# Mutating an antibody against the UPF0250 protein SAMN05660831_01950

A methionine near the end of the target's chain lay among three hydrophobic heavy-chain side chains in the starting complex. Around it, the site extended over strands, a helix and loops, mixing nonpolar and charged surface. The target was the UPF0250 protein SAMN05660831_01950 from Pseudomonadota, and the binder was an antibody Fv.

Target sequence: MSEEETAFEFPCTFPLKVMGSHDEAFESEVLALVRDHVGEPGEEAIQRRASRNGRYLSLTVTFTATSKAQLDDLYRALNASDRVLMTL

Starting antibody: VH: QVQLQQSGPRLVRPSQTLSLTCAISGDSIDSDFVAWSWIRQSPSRGLEWLGRTPVAFGLPNEYAVSVKSRITVNPDTSRNQFTLQLNSVTPEDTALYYCAREILGKPDYYFDYWGQGTLVTVSS VL: QSALTQPASVSGSPGQSITISCTGTSSDFGHGDYITWYQQHPDKAPKVLLYYVSKRPSGVSSRFSGSKSGNTASLTISGLQAEDQADYHCSSLIPPSRIVFGGGTKLTVL

Predicted starting complex, target first:
Amino acid sequence: MSEEETAFEFPCTFPLKVMGSHDEAFESEVLALVRDHVGEPGEEAIQRRASRNGRYLSLTVTFTATSKAQLDDLYRALNASDRVLMTL
Amino acid sequence: QVQLQQSGPRLVRPSQTLSLTCAISGDSIDSDFVAWSWIRQSPSRGLEWLGRTPVAFGLPNEYAVSVKSRITVNPDTSRNQFTLQLNSVTPEDTALYYCAREILGKPDYYFDYWGQGTLVTVSS
Amino acid sequence: QSALTQPASVSGSPGQSITISCTGTSSDFGHGDYITWYQQHPDKAPKVLLYYVSKRPSGVSSRFSGSKSGNTASLTISGLQAEDQADYHCSSLIPPSRIVFGGGTKLTVL
């Protein structure tokens, strides 16, 4: 039987997903926020996907999350950024 | 104004596949910052999100763990509609099924437009 | 089994204020406070009342307000009206992909 997806066990591998305008300023701001909260992601931890029309960039940044408080702080910072249009 | 119109059979036999269709008017299925979801409601379990398709962003579909092995949500951009397929149904799958538009633009994460609902009974 | 616990029913008289609670574990509240409340009248689909804990979409009365403390979100309806008699559902989006609902609360007015 699969485990239920109702709780996080820390530390865990977490795939942060965010979207904003397809420009360098959005990516730079997201990566700075990630660095400030969880440490510098390596190149292999960052996946980029453009939206169908090319106007938006989806970033998936995978990192080790060490606590719920760490994730909450990061999501609050991302939600406060005007450049971040979607967080998942 | 956005409208979601559901169609599909209301009686399904155990072990068969439940298939429902949701037709979208007043919006495009590939609109940015939305996803298209299926949600069901039963007296015993209340509201239960089943899965989504975020067509415009190229993000993968996501499914609830409880149905992940049995569910497929398929967008059809040419007909501006999306479908639910739930395989191997049992009486536990009897519920009122809704399709819904899911807003994904932060901090807006909610279902703003819902279909009319389809009561599906799974019974011999 | 719902992941979020709500009282099965609450009641109040016209003009009063009532509060409906929604309690989960810390893992049941999303990392960005993605808490949503829906109102559902009989034989109708749910309608969003509040999102992001306390924000109201356009057209939703200011009588509806929301808050969160620890692992409990609250919906408060002030100036209770007969039309408020309905079921109320809380919901949490838990990134990256989980959406959970409370079991629902039936509000009876008088």

All structures and effects on binding were computed, not measured. Numbering runs sequentially along each chain, without an antibody scheme.

That methionine, target Met86, met heavy-chain Phe33, Phe57 and Leu104, while the light chain covered the target's helix around Tyr75. Each step below mutated the reference, meaning the best design so far, and was compared with it.

## Step 1: Heavy-chain Ala56→Gly, Phe57→Leu and Leu104→Phe; light-chain Gly30→Arg

With these four mutations, predicted affinity fell, and the starting design remained the reference. In CDR-H2, heavy-chain Gly56 lost alanine's backbone hydrogen bond with target Arg52, and Leu57 kept target Met86 but left Met19. Heavy-chain Phe104 reached target Leu88 as well as Met86, while light-chain Arg30 found no lasting partner. Glycine may have loosened the loop, but the whole antibody shifted, so no single cause could be assigned.

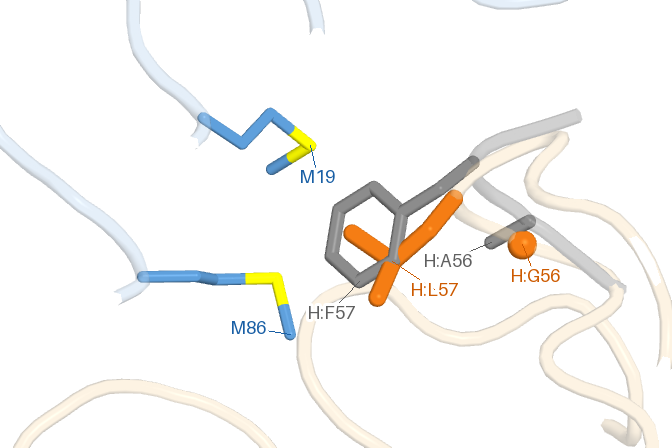
Heavy-chain Phe57→Leu and Ala56→Gly, with the old binder laid onto the new pose, old side chains gray, new ones orange, and target Met19 and Met86 blue. Here and below, any dashes link polar atoms that lie close in one sampled model; some don't hold up in repeat predictions, and the text doesn't count them.

## Step 2: Light-chain Pro95→Ala

Alanine left predicted affinity essentially unchanged and was not kept. Proline, in CDR-L3, had rested against target Tyr75 and Leu88, whereas alanine only grazed target Phe8 and Phe14. The ring's packing therefore seemed dispensable.

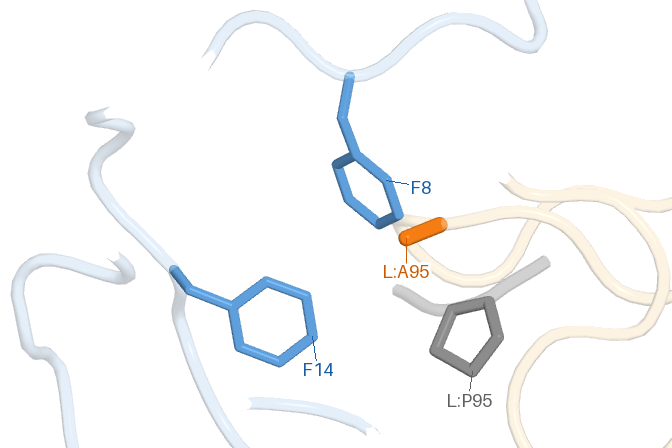
Light-chain Pro95→Ala near target Phe8 and Phe14, with the old binder superimposed on the new pose.

## Step 3: Heavy-chain Asp32→Lys and Gly105→Thr; light-chain Tyr34→Leu and Arg98→Gly

This set was predicted to diminish binding and was dropped. Heavy-chain Lys32 still lay against target Tyr56 but brought a positive charge close to target Arg55. Light-chain Leu34, lacking a hydroxyl, lost tyrosine's hydrogen bonds to target Asn79 and Thr87, and light-chain Gly98 gave up target Thr6. Heavy-chain position 105 stayed at the margin of target Leu85. Repulsion and lost hydrogen bonds were both plausible costs.

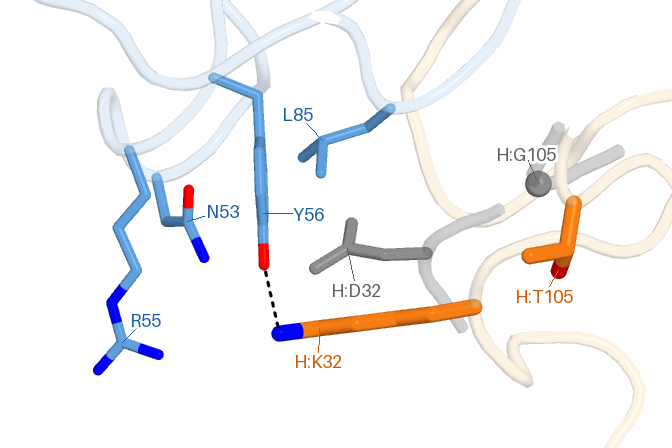
Heavy-chain Asp32→Lys and Gly105→Thr with target Asn53, Arg55, Tyr56 and Leu85.

## Step 4: Heavy-chain Phe33→Met, Ala56→Ser and Lys106→Met; light-chain Arg98→Tyr

Predicted affinity decreased, so the reference stood. Heavy-chain Lys106, in CDR-H3, had hydrogen-bonded to the backbone of target Asn79, Ser81 and Val84, around a helix end where carbonyl oxygens suit an ammonium group. Methionine packed more widely but could not supply those bonds. That was only one candidate cause, since heavy-chain Met33 also lost target Tyr56, heavy-chain Ser56 lost the bond to target Arg52, and light-chain Tyr98 scarcely reached target Thr6.

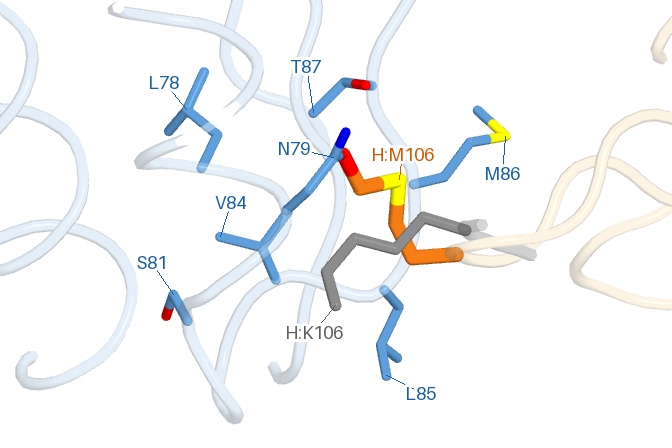
Heavy-chain Lys106→Met among target Asn79, Ser81, Val84, Leu85, Met86 and Thr87.

## Step 5: Heavy-chain Phe33→Ser, Phe57→Gly, Gly58→Pro and Tyr109→Arg

Together these lowered predicted affinity, and none was retained. Heavy-chain Pro58 packed broadly, including against target Met19, Arg49 and Tyr56, but removing both phenylalanines stripped much of the cover from target Met86. Heavy-chain Arg109 kept only the backbone bond of tyrosine's two hydrogen bonds to target Thr87. The new packing apparently could not offset the losses.

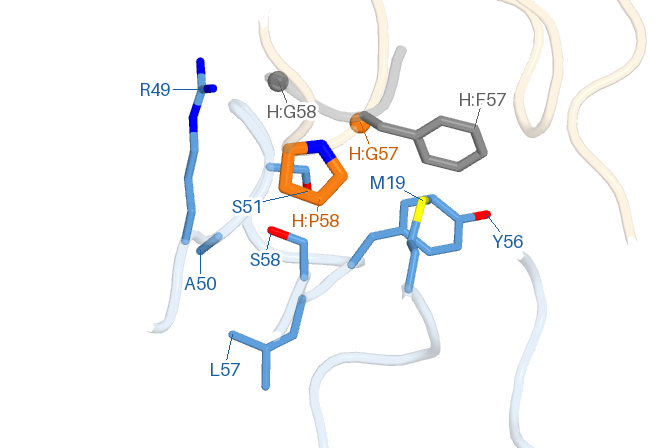
Heavy-chain Gly58→Pro and Phe57→Gly near target Met19, Arg49, Ser51 and Tyr56, with the old binder superimposed on the new pose.

## Step 6: Heavy-chain Phe57→Leu

With leucine alone, predicted affinity rose, and this design became the reference. Phenylalanine had spanned target Met19 and Met86; leucine settled on Met19. Heavy-chain Asp32 gained a hydrogen bond to target Asn53 and light-chain Leu93 reached target Leu88, although heavy-chain Gly58 lost its bond to target Arg49. A smaller hydrophobic group may have let neighbouring loops seat better. In step 1, the accompanying mutations had masked this benefit.

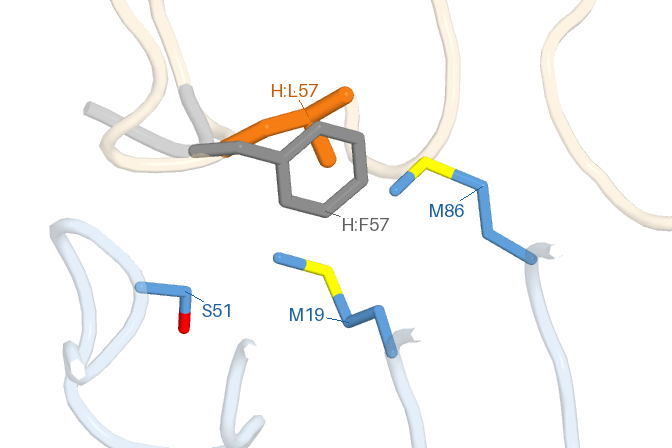
Heavy-chain Phe57→Leu with target Met19, Ser51 and Met86.

## Step 7: Heavy-chain Pro54→Ala

Replacing this proline was predicted to diminish binding, so it stayed. Neither residue held a target contact, yet light-chain Pro95 lost target Leu88, and light-chain Pro96 lost target Phe14 and Pro15. Proline restricts the backbone and may have supported the interface indirectly by shaping CDR-H2.

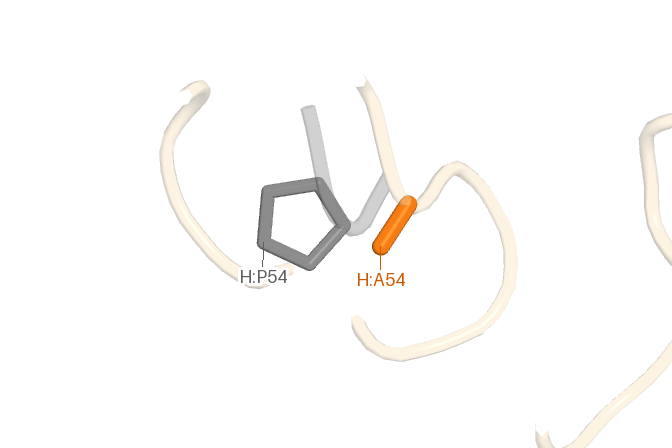
Heavy-chain Pro54→Ala, with no target residue close enough to draw.

## Step 8: Light-chain Phe29→Val

Predicted affinity fell with valine, which was discarded. Phenylalanine had only brushed target Lys68, and valine made no stable contact; light-chain Pro95 again lost target Leu88. The direct contacts explained little, though the ring may have braced CDR-L1 from within.

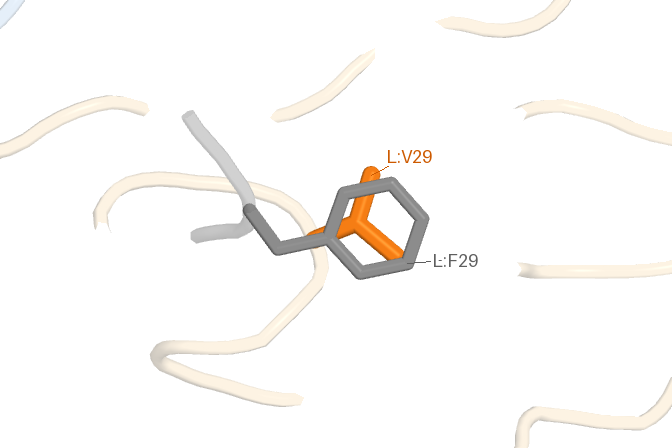
Light-chain Phe29→Val, with the old binder superimposed on the new pose and no target residue near enough to draw.

## Step 9: Heavy-chain Leu59→Ile and Tyr109→Val; light-chain Gly32→Lys and Asp33→Glu

The combination decreased predicted affinity and was set aside. Heavy-chain Leu59 had packed against target Met86, which isoleucine, branching nearer the backbone, only skimmed. Heavy-chain Val109 lost the bond to target Thr87 and most contact with Leu88, and neither new light-chain residue engaged firmly. The salt bridge from heavy-chain Asp30 to target Arg52 also disappeared, leaving several possible causes.

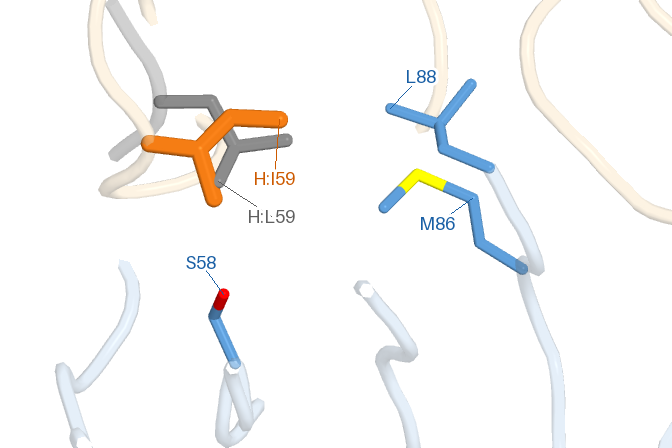
Heavy-chain Leu59→Ile with target Ser58, Met86 and Leu88.

## Step 10: Heavy-chain Ser31→Lys, Gly58→Asn and Tyr109→Thr; light-chain Pro95→Gly

These mutations were predicted to boost binding, and all four joined heavy-chain Leu57 in the new reference. Heavy-chain Gly58 had merely bordered the target. Asparagine hydrogen-bonded through its backbone to target Arg49 and through its amide to the backbone of target Ala50, while lying against Ser51 and Arg52. Elsewhere, heavy-chain Pro60 met target Arg49, light-chain Ser27 met target Phe10, and light-chain Gly32 bonded to target Asp72.

Heavy-chain Lys31 had no steady partner, while heavy-chain Thr109 and light-chain Gly95 surrendered contacts. Asn58 was thus the likeliest contributor, although it was never tested alone.

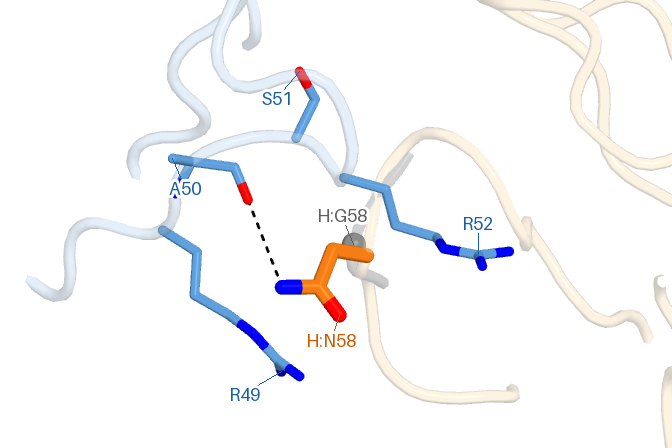
Heavy-chain Gly58→Asn with target Arg49, Ala50, Ser51 and Arg52.

## Step 11: Heavy-chain Leu104→Phe

On its own, phenylalanine lowered predicted affinity, and leucine was retained. Both touched target Met86 and Leu88, but with the ring present, heavy-chain Pro60 lost its packing against target Arg49, as did light-chain Tyr34 against target Thr87. The extra bulk may have displaced other parts of the interface.

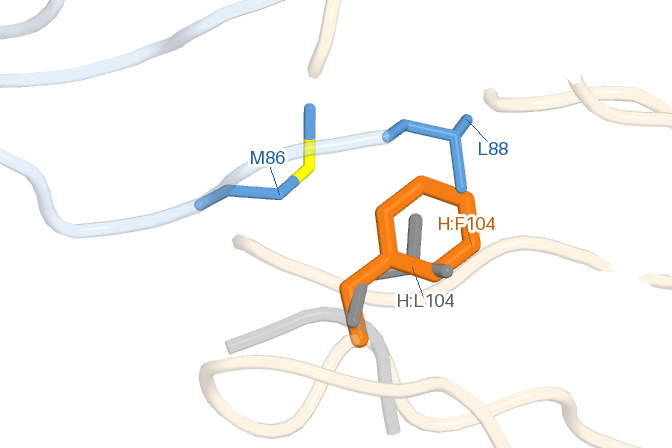
Heavy-chain Leu104→Phe with target Met86 and Leu88.

## Step 12: Light-chain Gly30→Arg

Predicted affinity decreased with arginine, leaving the reference unchanged. Glycine had sat loosely by target Lys68 and Asp72, whereas arginine lay against target Phe8. Meanwhile, heavy-chain Pro60 and Leu104 lost target Arg49 and Leu88, respectively, and light-chain Ser27 lost target Phe10. The local gain apparently cost more elsewhere.

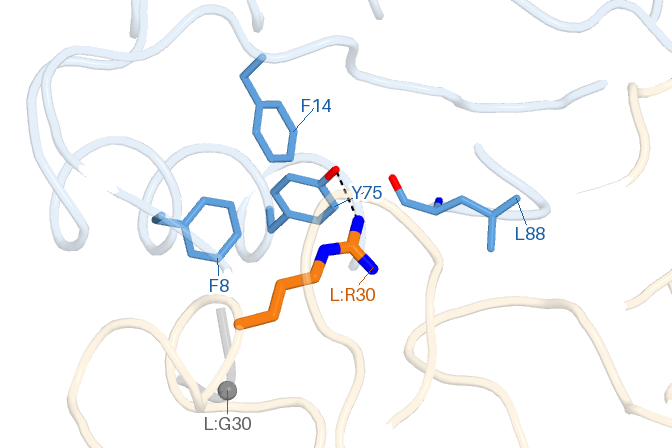
Light-chain Gly30→Arg with target Phe8, Phe14, Tyr75 and Leu88.

## Step 13: Heavy-chain Pro60→Asp; light-chain Asp28→Gly, Gly30→Phe and Tyr52→Leu

This group was predicted to diminish binding and was not adopted. Heavy-chain Asp60 replaced packing with a salt bridge to target Arg49. In the light chain, however, Gly28 lost target Phe8, Phe30 gained no firm contact, Leu52 lost a faint one, and Tyr34 no longer bonded to the backbone of target Thr87. Any benefit from the charge pair was hidden by the other changes.

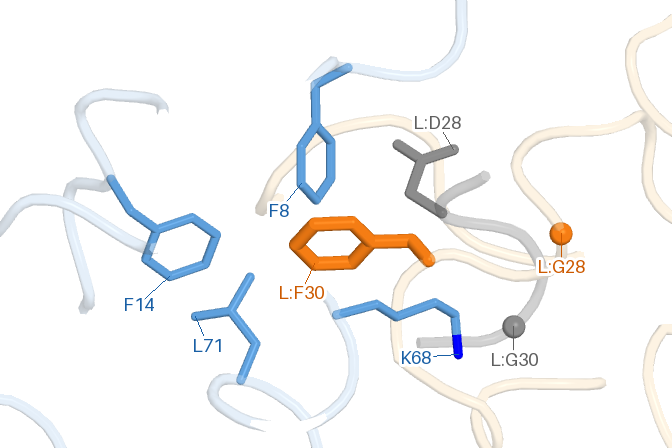
Light-chain Asp28→Gly and Gly30→Phe near target Phe8, Phe14, Lys68 and Leu71, with the old binder superimposed on the new pose.

## Step 14: Heavy-chain Asp32→Val, Leu59→Tyr and Leu104→Met; light-chain His31→Trp

Predicted affinity fell sharply, and the reference held. Heavy-chain Val32 could not keep aspartate's salt bridge to target Arg55. Heavy-chain Tyr59 traded target Lys17 for Ser58 and Leu88, heavy-chain Met104 kept leucine's partners, and light-chain Trp31 added target Phe8. However, heavy-chain Asn58 and Pro60 lost their packing along the target's Arg49 to Arg52 stretch. Lost charge pairing and crowding of CDR-H2 may both have contributed.

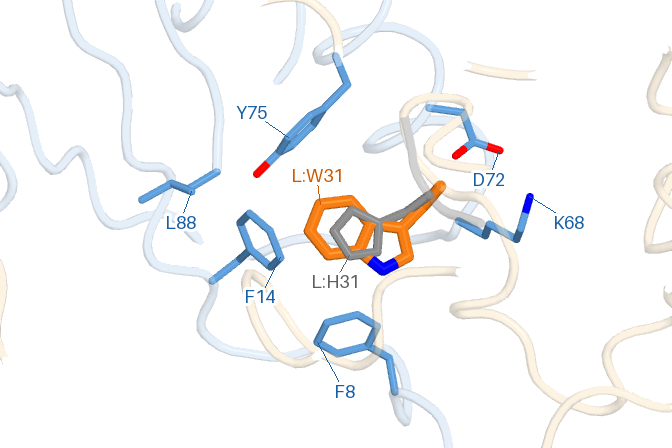
Light-chain His31→Trp with target Phe8, Phe14, Lys68, Asp72, Tyr75 and Leu88.

## Step 15: Heavy-chain Asp32→Glu

Predicted affinity stayed about level with glutamate, so aspartate remained. The longer acid preserved the salt bridge to target Arg55 and added hydrogen bonds to target Asn53 and Tyr56. Heavy-chain Val55 and Leu104 lost target Arg52 and Leu88, respectively, perhaps cancelling the gain.

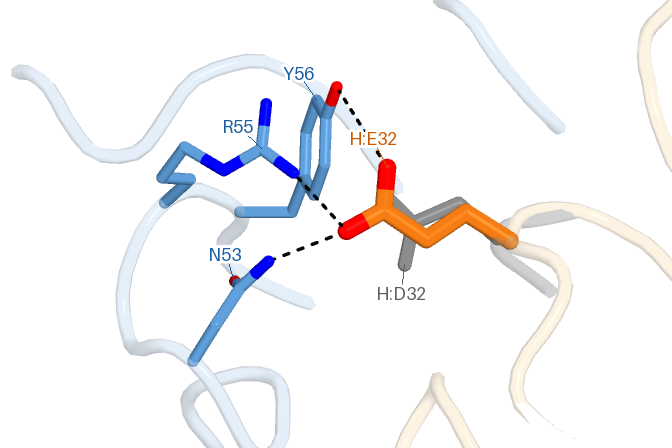
Heavy-chain Asp32→Glu with target Asn53, Arg55 and Tyr56.

## The final design and the target's preferences

The best design came from step 10 and carried heavy-chain Ser31→Lys, Phe57→Leu, Gly58→Asn and Tyr109→Thr, with light-chain Pro95→Gly. Its predicted affinity was far above the starting antibody's, although the interface was modelled with only moderate confidence.

Final antibody: VH: QVQLQQSGPRLVRPSQTLSLTCAISGDSIDKDFVAWSWIRQSPSRGLEWLGRTPVALNLPNEYAVSVKSRITVNPDTSRNQFTLQLNSVTPEDTALYYCAREILGKPDTYFDYWGQGTLVTVSS VL: QSALTQPASVSGSPGQSITISCTGTSSDFGHGDYITWYQQHPDKAPKVLLYYVSKRPSGVSSRFSGSKSGNTASLTISGLQAEDQADYHCSSLIGPSRIVFGGGTKLTVL

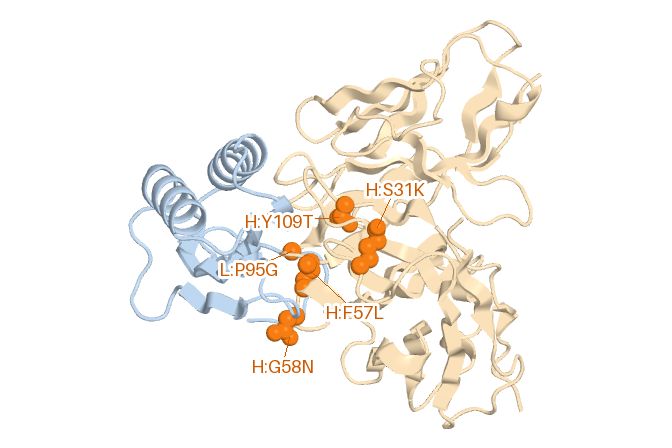
The final complex, with the target pale blue, the antibody pale orange and side chains that differ from the start as orange spheres.

The predictions favored moderately sized hydrophobic side chains over target Met19, Met86 and Leu88: leucines at heavy-chain 57, 59 and 104, beside heavy-chain Phe33. Single mutations supported leucine over phenylalanine at 57 and 104.

Around that patch, they favored matched polar groups, on evidence mostly from combined mutations. These were an acid at heavy-chain 32 facing target Arg55, and hydrogen-bond donors to the target's backbone at heavy-chain Asn58 and Lys106 and light-chain Tyr34. Small residues were tolerated at heavy-chain 109 and light-chain 95.

The predictions disfavored positive charge near target Arg55, bulk at light-chain 30, and trimming heavy-chain Pro54 or light-chain Phe29, which seemed to support the interface while hardly touching the target.